Designing a nanobody against a DUF222 protein

The target is a DUF222 domain-containing protein from Actinopolymorpha alba: MDPTSTDTGRHGFSVLVERIRARLAEESGALLWSTPHEELTDLLLSLEALSAQLEAVKLQVIREADRQDLGRTAGATCTAALLSSLLRMRPEHARAAVRLANDLDTALPLVQLALNAGEISADHARVIAKAIRDLPKEAGQETRAEAEQVLVEHARVFDPKDLAGLGKPS

The starting nanobody, numbered sequentially along its chain, is: QVQLVESGGGLVRPGGSLRLSCAASGSISGIFRVGWYRQAPGKQRELVARINPLGNIKYADSVKGRFTISRDNAKNAVYLQMNSLKPEDTAVYYCNAENLFNLLGQYWGQGTQVTVSS

The predicted pose of the binder on its target:
């Protein structure tokens, strides 16, 4: 274990999240009524990308919490139970988050990179993870890697619903 | 349903060329890989060439440098240019498409005969 430490001795994610929250609090009263349409479009795009990037960080934290068995240390039966109680998440969402975090770490490096960059959403990542998980065991790792590559590129142009709908009968 | 229709097979002398075409129709949006397989009498069906939506191509070793796969996305068509044909290339050639979201379901054309003979 060698997380990226800052000069303060804290993990870089801790410092980053603290600074983002502080800056958002500073702007909390901002008004948008005079914002030009082009700037509103840019904000929507940037906020969507940022949301994906923040979710990527959260999933990495969830994966590490699972790897360190944090749930048992905190008195929970598993990581998903910890997330549900600690974060007040719906249990099904907590289980899905743990599953996705594990999939990204162990099997889906291209999805992880795209999510880290804000190029796809967490919903895209879930759709891709399910598609890869559903492949027959006989497909092999080379086919899984190729499928991941193709699905990530599709996710850049299809929303998660359309992505999940590819290949379904019309 | 995806429908695949091959054309372009025939009889050719050794050293000659043929161009196979495969037109895809139906629910094609989820197609993962499209390509060509061949089956000679008494042999197992084998991959010849395939192409994915990103343009990544795989060829069988036996055809590298002689065969070229290409695609026309506007026409939903895939082509196999076969040059320097040898008698051992004689087989029924099948167009194949794979669908990721249907459990890697496969669609096959009916095949087109390629015969390389003096």

All structures and binding outcomes here are computational estimates; none has been measured.

I need a binder at least as good as the starting design. Does the V34M, N99E mutant clear that bar? Yes, it is predicted to surpass it, and becomes the incumbent, the best design so far. Binder position 34 makes no lasting contact either way, and E99 loses the asparagine's faint touch on target L166 and G167. Binder F101 trades target L166 for V127, while binder R33 packs less against target E146. These contacts leave the gain largely unexplained.

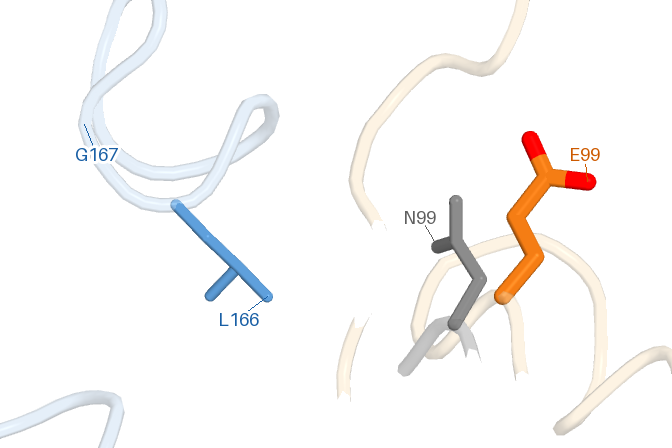
N99E near target L166 and G167, with the old side chain gray, the new one orange and target residues blue. Dashes in these pictures mark polar contacts in a single prediction; the text counts only contacts that most of the models share.

Which direction does binding move with F32L and L103I? Sharply downward in the prediction, so the incumbent stays. Binder F32 rests against target E146, A147 and V150, and binder L103 against target D134; the mutant cannot be placed reliably. Leucine may cover that helical surface less well than a broad aromatic ring, though neither substitution is tested alone.

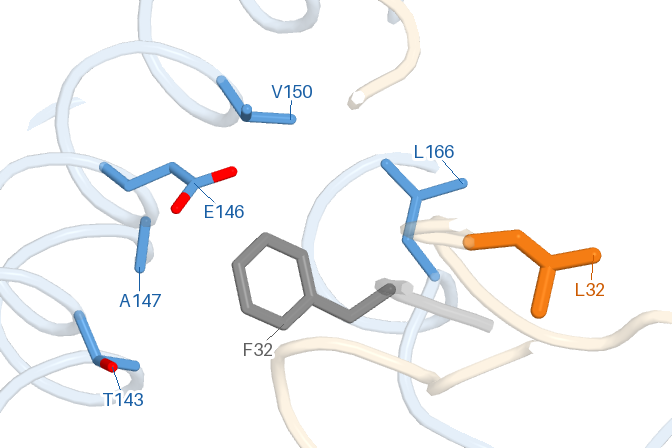
F32L beside target T143, E146, A147 and V150.

Would N56R with L103G likely compromise the binder's hold? Unlikely; the modelled hold stays about the same, and neither substitution is kept. Arginine only grazes target E146 and Q149, much as asparagine grazed Q149. Glycine reduces the packing against target D134 to a light touch there and at P136. New contacts from binder S29 and F101 to the target loop at G165 and L166 may compensate.

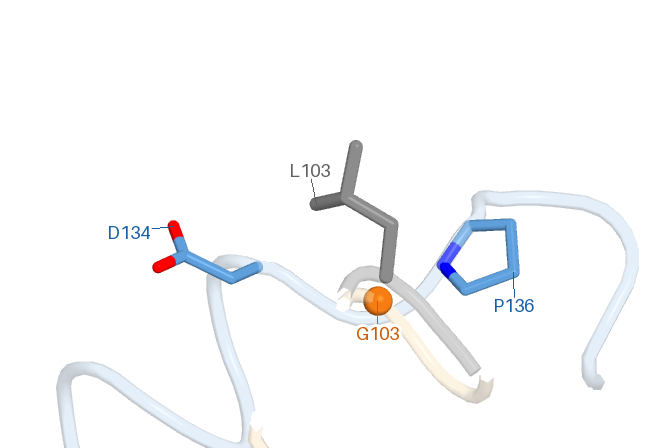
L103G beside target D134 and P136.

Does L54F with L103F compromise binding? Yes, predicted binding is weaker, and both are dropped. Binder L54, in CDR2, lies across target Q149, V150 and E153; phenylalanine gives up Q149 and reaches H154 instead. Binder F103 leaves target D134 and merely brushes P136. The larger rings seem to relocate contacts without improving the fit.

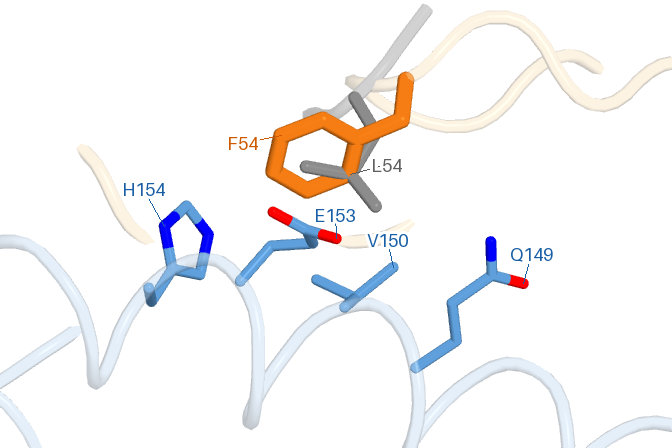
L54F with target Q149, V150, E153 and H154.

Does binding get worse or better with S29L and F32S? Far worse, by the prediction, and the incumbent stands. Binder S32 loses the ring's contacts with target E146, A147 and V150, and binder L29 loses a slight touch on target A164 and G165. The pose shifts, taking binder L100 off target L151 and binder F101 off target V127. Serine is probably too small and polar to replace the ring, although S29L may contribute.

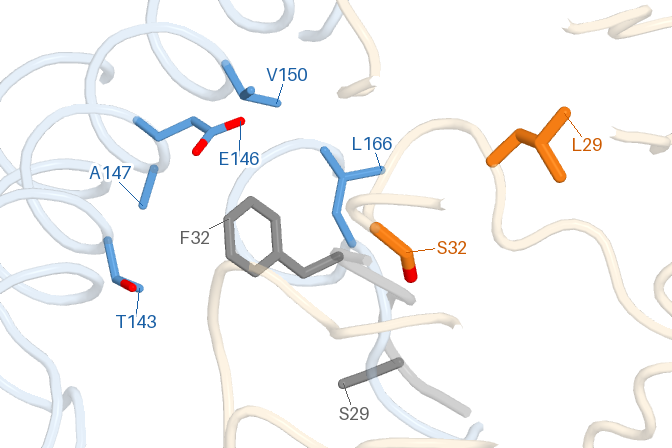
F32S and S29L with target E146, A147, V150 and L166.

In which direction do S29F and L54A push binding? Steeply downward, as computed, so neither is retained. No dependable complex emerges. Alanine probably cannot span target Q149, V150 and E153 as leucine does, and phenylalanine may be too bulky where binder S29 skims target A164 and G165.

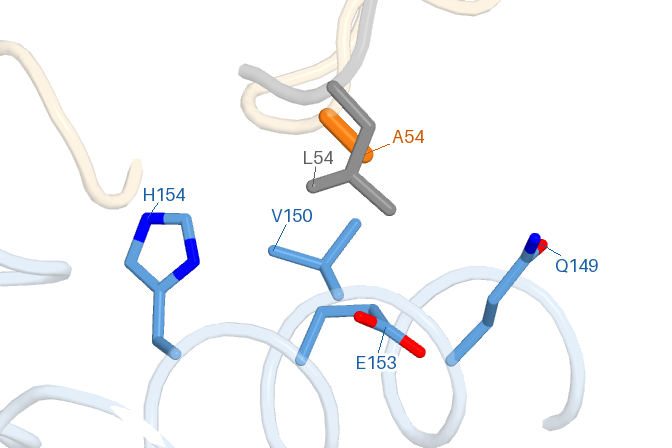
L54A, overlaid on the earlier design's pose, with target Q149, V150, E153 and H154.

Is the F32Y, L100N mutant at least as good as the incumbent? No, it is predicted to fall far short and is discarded. Its placement is uncertain, leaving only the old contacts as clues. Binder L100 sits among target A147, L151 and L166, a nonpolar setting for an amide. Tyrosine adds a hydroxyl to the ring beside target A147 and V150. Either could bury a polar group without a partner.

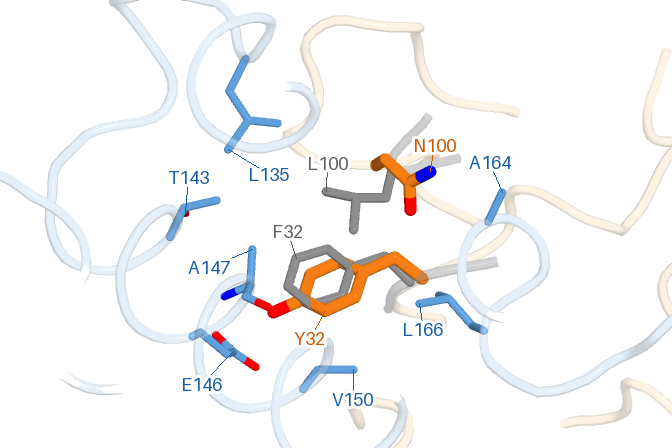
L100N and F32Y, overlaid on the earlier design's pose, with target E146, A147, V150 and L166.

Which way does binding move with R33N and P53Y? Far downward in the model, so the incumbent remains. Binder R33 hydrogen-bonds to target T143 and forms a salt bridge with E146, while binder P53 lies against target V150. The mutant has no trustworthy pose, but asparagine lacks arginine's reach and charge, and tyrosine may crowd the helix.

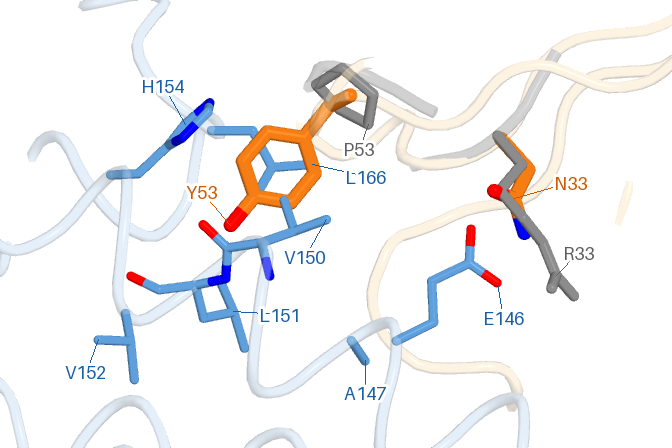
P53Y and R33N, overlaid on the earlier design's pose, with target E146, V150 and H154.

Would L54M with F101Y likely loosen the binder's hold? Yes, the expected loss is large, and both are rejected. Binder F101 nestles among target V127, A131, L151, L163 and A164. Tyrosine leaves V127, A131 and A164, meets target L166 and G167, and hydrogen-bonds to H154. Its hydroxyl may draw the ring away from its hydrophobic seat. Binder M54 and N52 also lose target V150, so the cost could be shared.

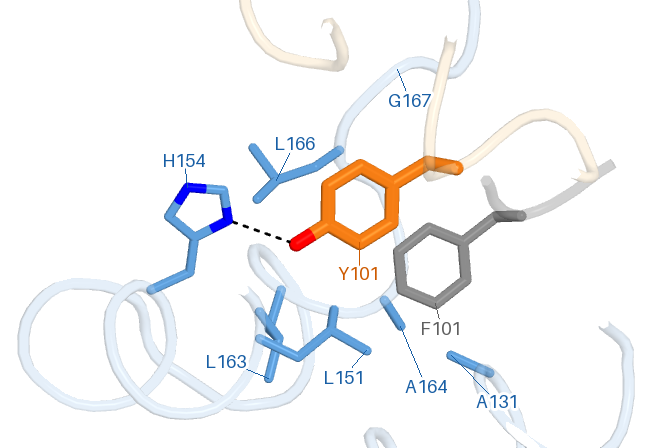
F101Y among target A131, L151, H154, L163 and L166.

Do I28K and L103G compromise binding? They don't; they strengthen it in the prediction, and this mutant becomes the incumbent. Binder position 28 has no persistent contact before or after, and glycine again only skims target D134 and P136. Since L103G gave no net gain alongside N56R, the lysine may be what helps, but the contacts do not show how.

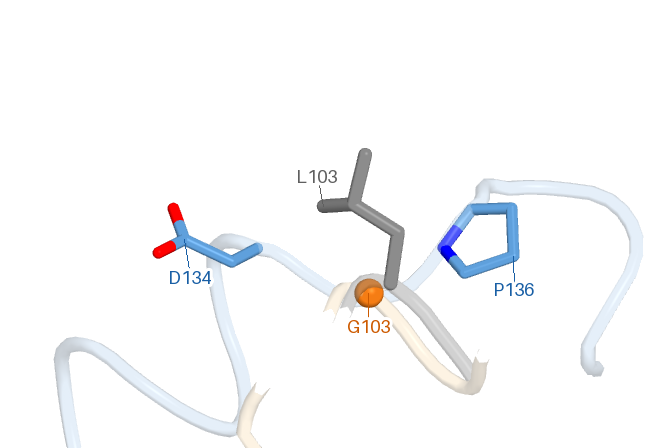
L103G with target D134 and P136.

Is binding better or worse with L100K and F101L? Much worse, according to the model, and neither is kept. Binder L100 meets target A147 and L151, while binder F101 occupies the neighboring hydrophobic patch. With no reliable structure for the mutant, plausible causes are a charge forced onto a nonpolar surface and a leucine too small to replace the ring.

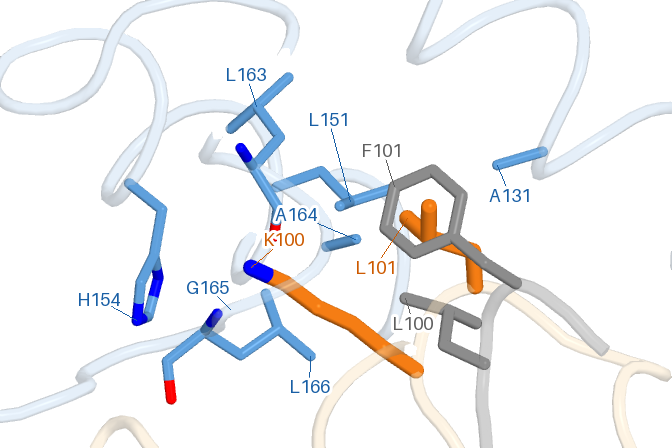
F101L and L100K among target A131, L151, L163 and A164.

Which way do I31R and L54Y push binding? Strongly downward, as predicted, leaving the incumbent in place. Binder I31 only grazes target L166, whereas binder L54 covers target Q149, V150 and E153. The mutant's position is unresolved. The result echoes the L54F mutant, suggesting that rings suit position 54 poorly, though the arginine may also hurt.

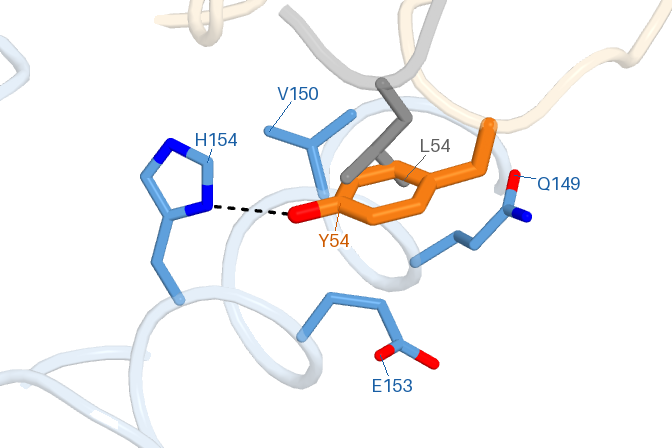
L54Y beside target Q149, V150, E153 and H154.

I need at least the incumbent's binding. Does I31F with G103R deliver it? Yes, it is predicted to roughly match the incumbent, which stays. Binder F31 touches target L166 as lightly as isoleucine did. Binder R103 leans on target D134 and hydrogen-bonds to its backbone, but binder L104 loses target L135, perhaps cancelling any benefit.

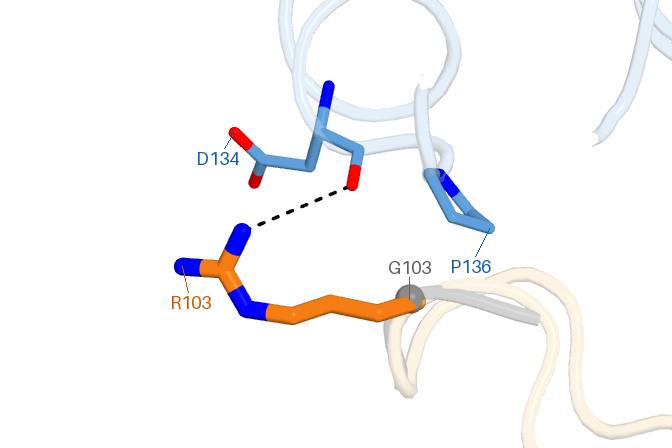
G103R near target D134 and P136.

Which direction does binding move with N56K and E99V? Upward in the prediction, and both are carried forward. Where asparagine brushed target Q149, lysine forms a salt bridge with E142 and lies along E146. Valine meets target G167, whereas glutamate had no stable partner. The pose shifts, and binder G26 and K28 form backbone hydrogen bonds with target S170 and K168, respectively. Both charge pairing and this grip on the target's terminal loop could help.

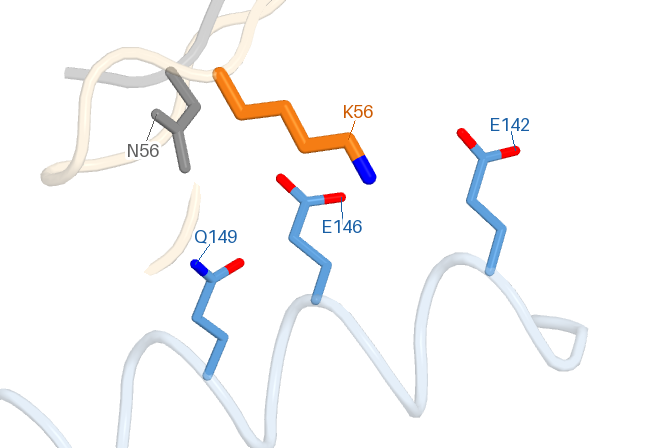
N56K with target E142, E146 and Q149.

Would R33K with L54W likely weaken the hold on the target? Yes, the computed hold is far weaker, and the incumbent stays. No credible pose is found. Lysine keeps the charge of binder R33 but lacks the branched guanidinium group, which may be needed to engage target T143 and E146 together. Tryptophan may equally be too large for leucine's place beside target V150.

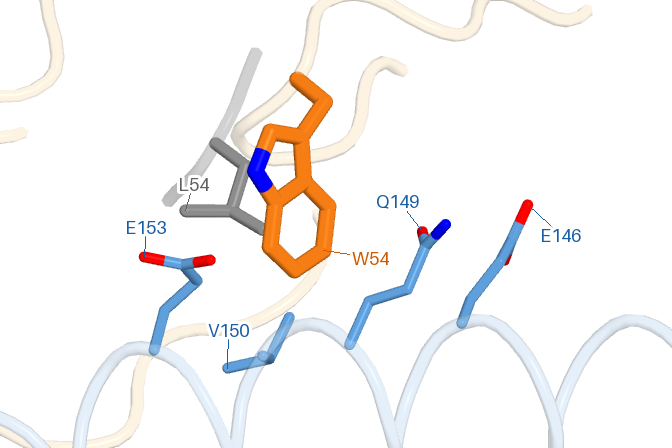
L54W beside target E146, Q149, V150 and E153.

Is binding compromised by S27Y and F32H? Yes, severely in the prediction, so both are dropped. Tyrosine turns serine's faint contacts into packing along target G167, K168 and P169, with a hydrogen bond to the G167 backbone. Histidine, however, keeps only target V150, losing E146 and A147. Hydrogen bonds from binder K28 to target K168 and binder R33 to target T143 also disappear. These losses apparently outweigh the added contacts.

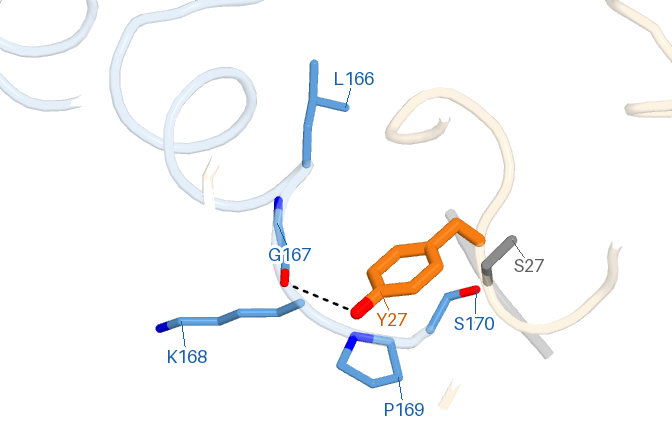
S27Y along target G167, K168, P169 and S170.

Does binding get worse or better with P53S and G105S? Better, the model suggests, and this mutant takes over as incumbent. Binder S53 exchanges proline's packing against target V150 and H154 for a hydrogen bond to H154; binder position 105 has no lasting contact either way. Binder I31, V99 and F101 gain contacts at target G167 or K168, while binder K56 loses target E142 and E146. The new bond and closer loop contact may explain the gain.

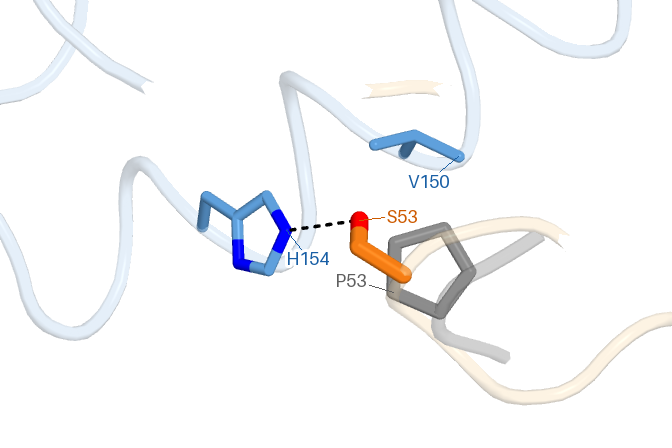
P53S beside target V150 and H154.

In which direction do K28I and V99N push binding? Far downward, as modelled, and neither is adopted. Both restore starting residues. Binder K28 used its backbone to bond with target K168 and S170; isoleucine instead rests against G167. Binder N99 hydrogen-bonds to the target G167 backbone but loses valine's contact with K168. Binder S27 replaces G26 as the partner of target S170, and binder S53 loses target H154. The loop seems to pair in a less favorable alignment.

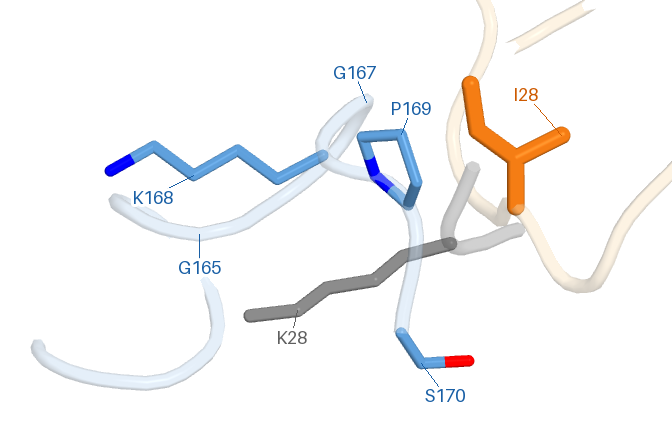
K28I near target G167, K168, P169 and S170.

The best design overall carries I28K, V34M, P53S, N56K, N99V, L103G and G105S, and is predicted to bind far better than the start, with a confidently modelled interface: QVQLVESGGGLVRPGGSLRLSCAASGSKSGIFRMGWYRQAPGKQRELVARINSLGKIKYADSVKGRFTISRDNAKNAVYLQMNSLKPEDTAVYYCNAEVLFNGLSQYWGQGTQVTVSS

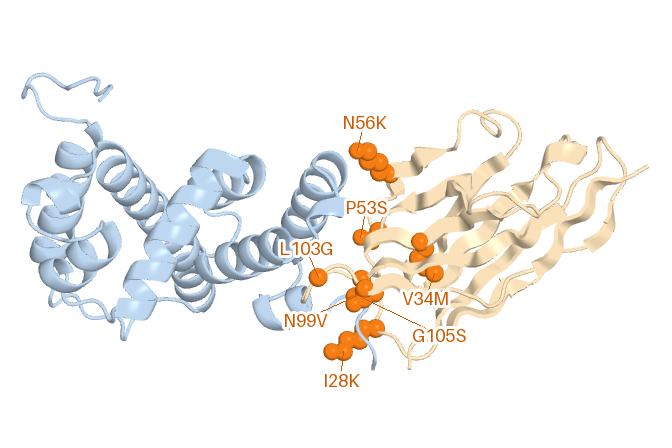
The whole final complex, with the target pale blue, the binder pale orange and side chains that differ from the start as orange spheres.

The predictions favor a hydrophobic center: binder F32 against target T143, E146, A147 and V150; binder L54 across target Q149, V150 and E153; binder L100 on target A147 and L151; and binder F101 among target V127, A131, L151, L163 and A164. Polar partners surround it, with binder R33 and N52 engaging target E146, binder K58 pairing with target E142, and binder S53 bonding to target H154. They also favor backbone hydrogen bonds from binder G26, K28 and S29 to the target's terminal loop, with a nonpolar valine at binder position 99 alongside.

Binder positions 56 and 103 appear to tolerate varied side chains. Every mutant altering binder F32, R33, L54, L100 or F101 is predicted to bind worse, although paired substitutions leave individual blame uncertain. On that evidence, avoid shrinking the hydrophobic anchors or making them polar, putting a ring at binder position 54, replacing R33, or disturbing the backbone pairing with the target's loop.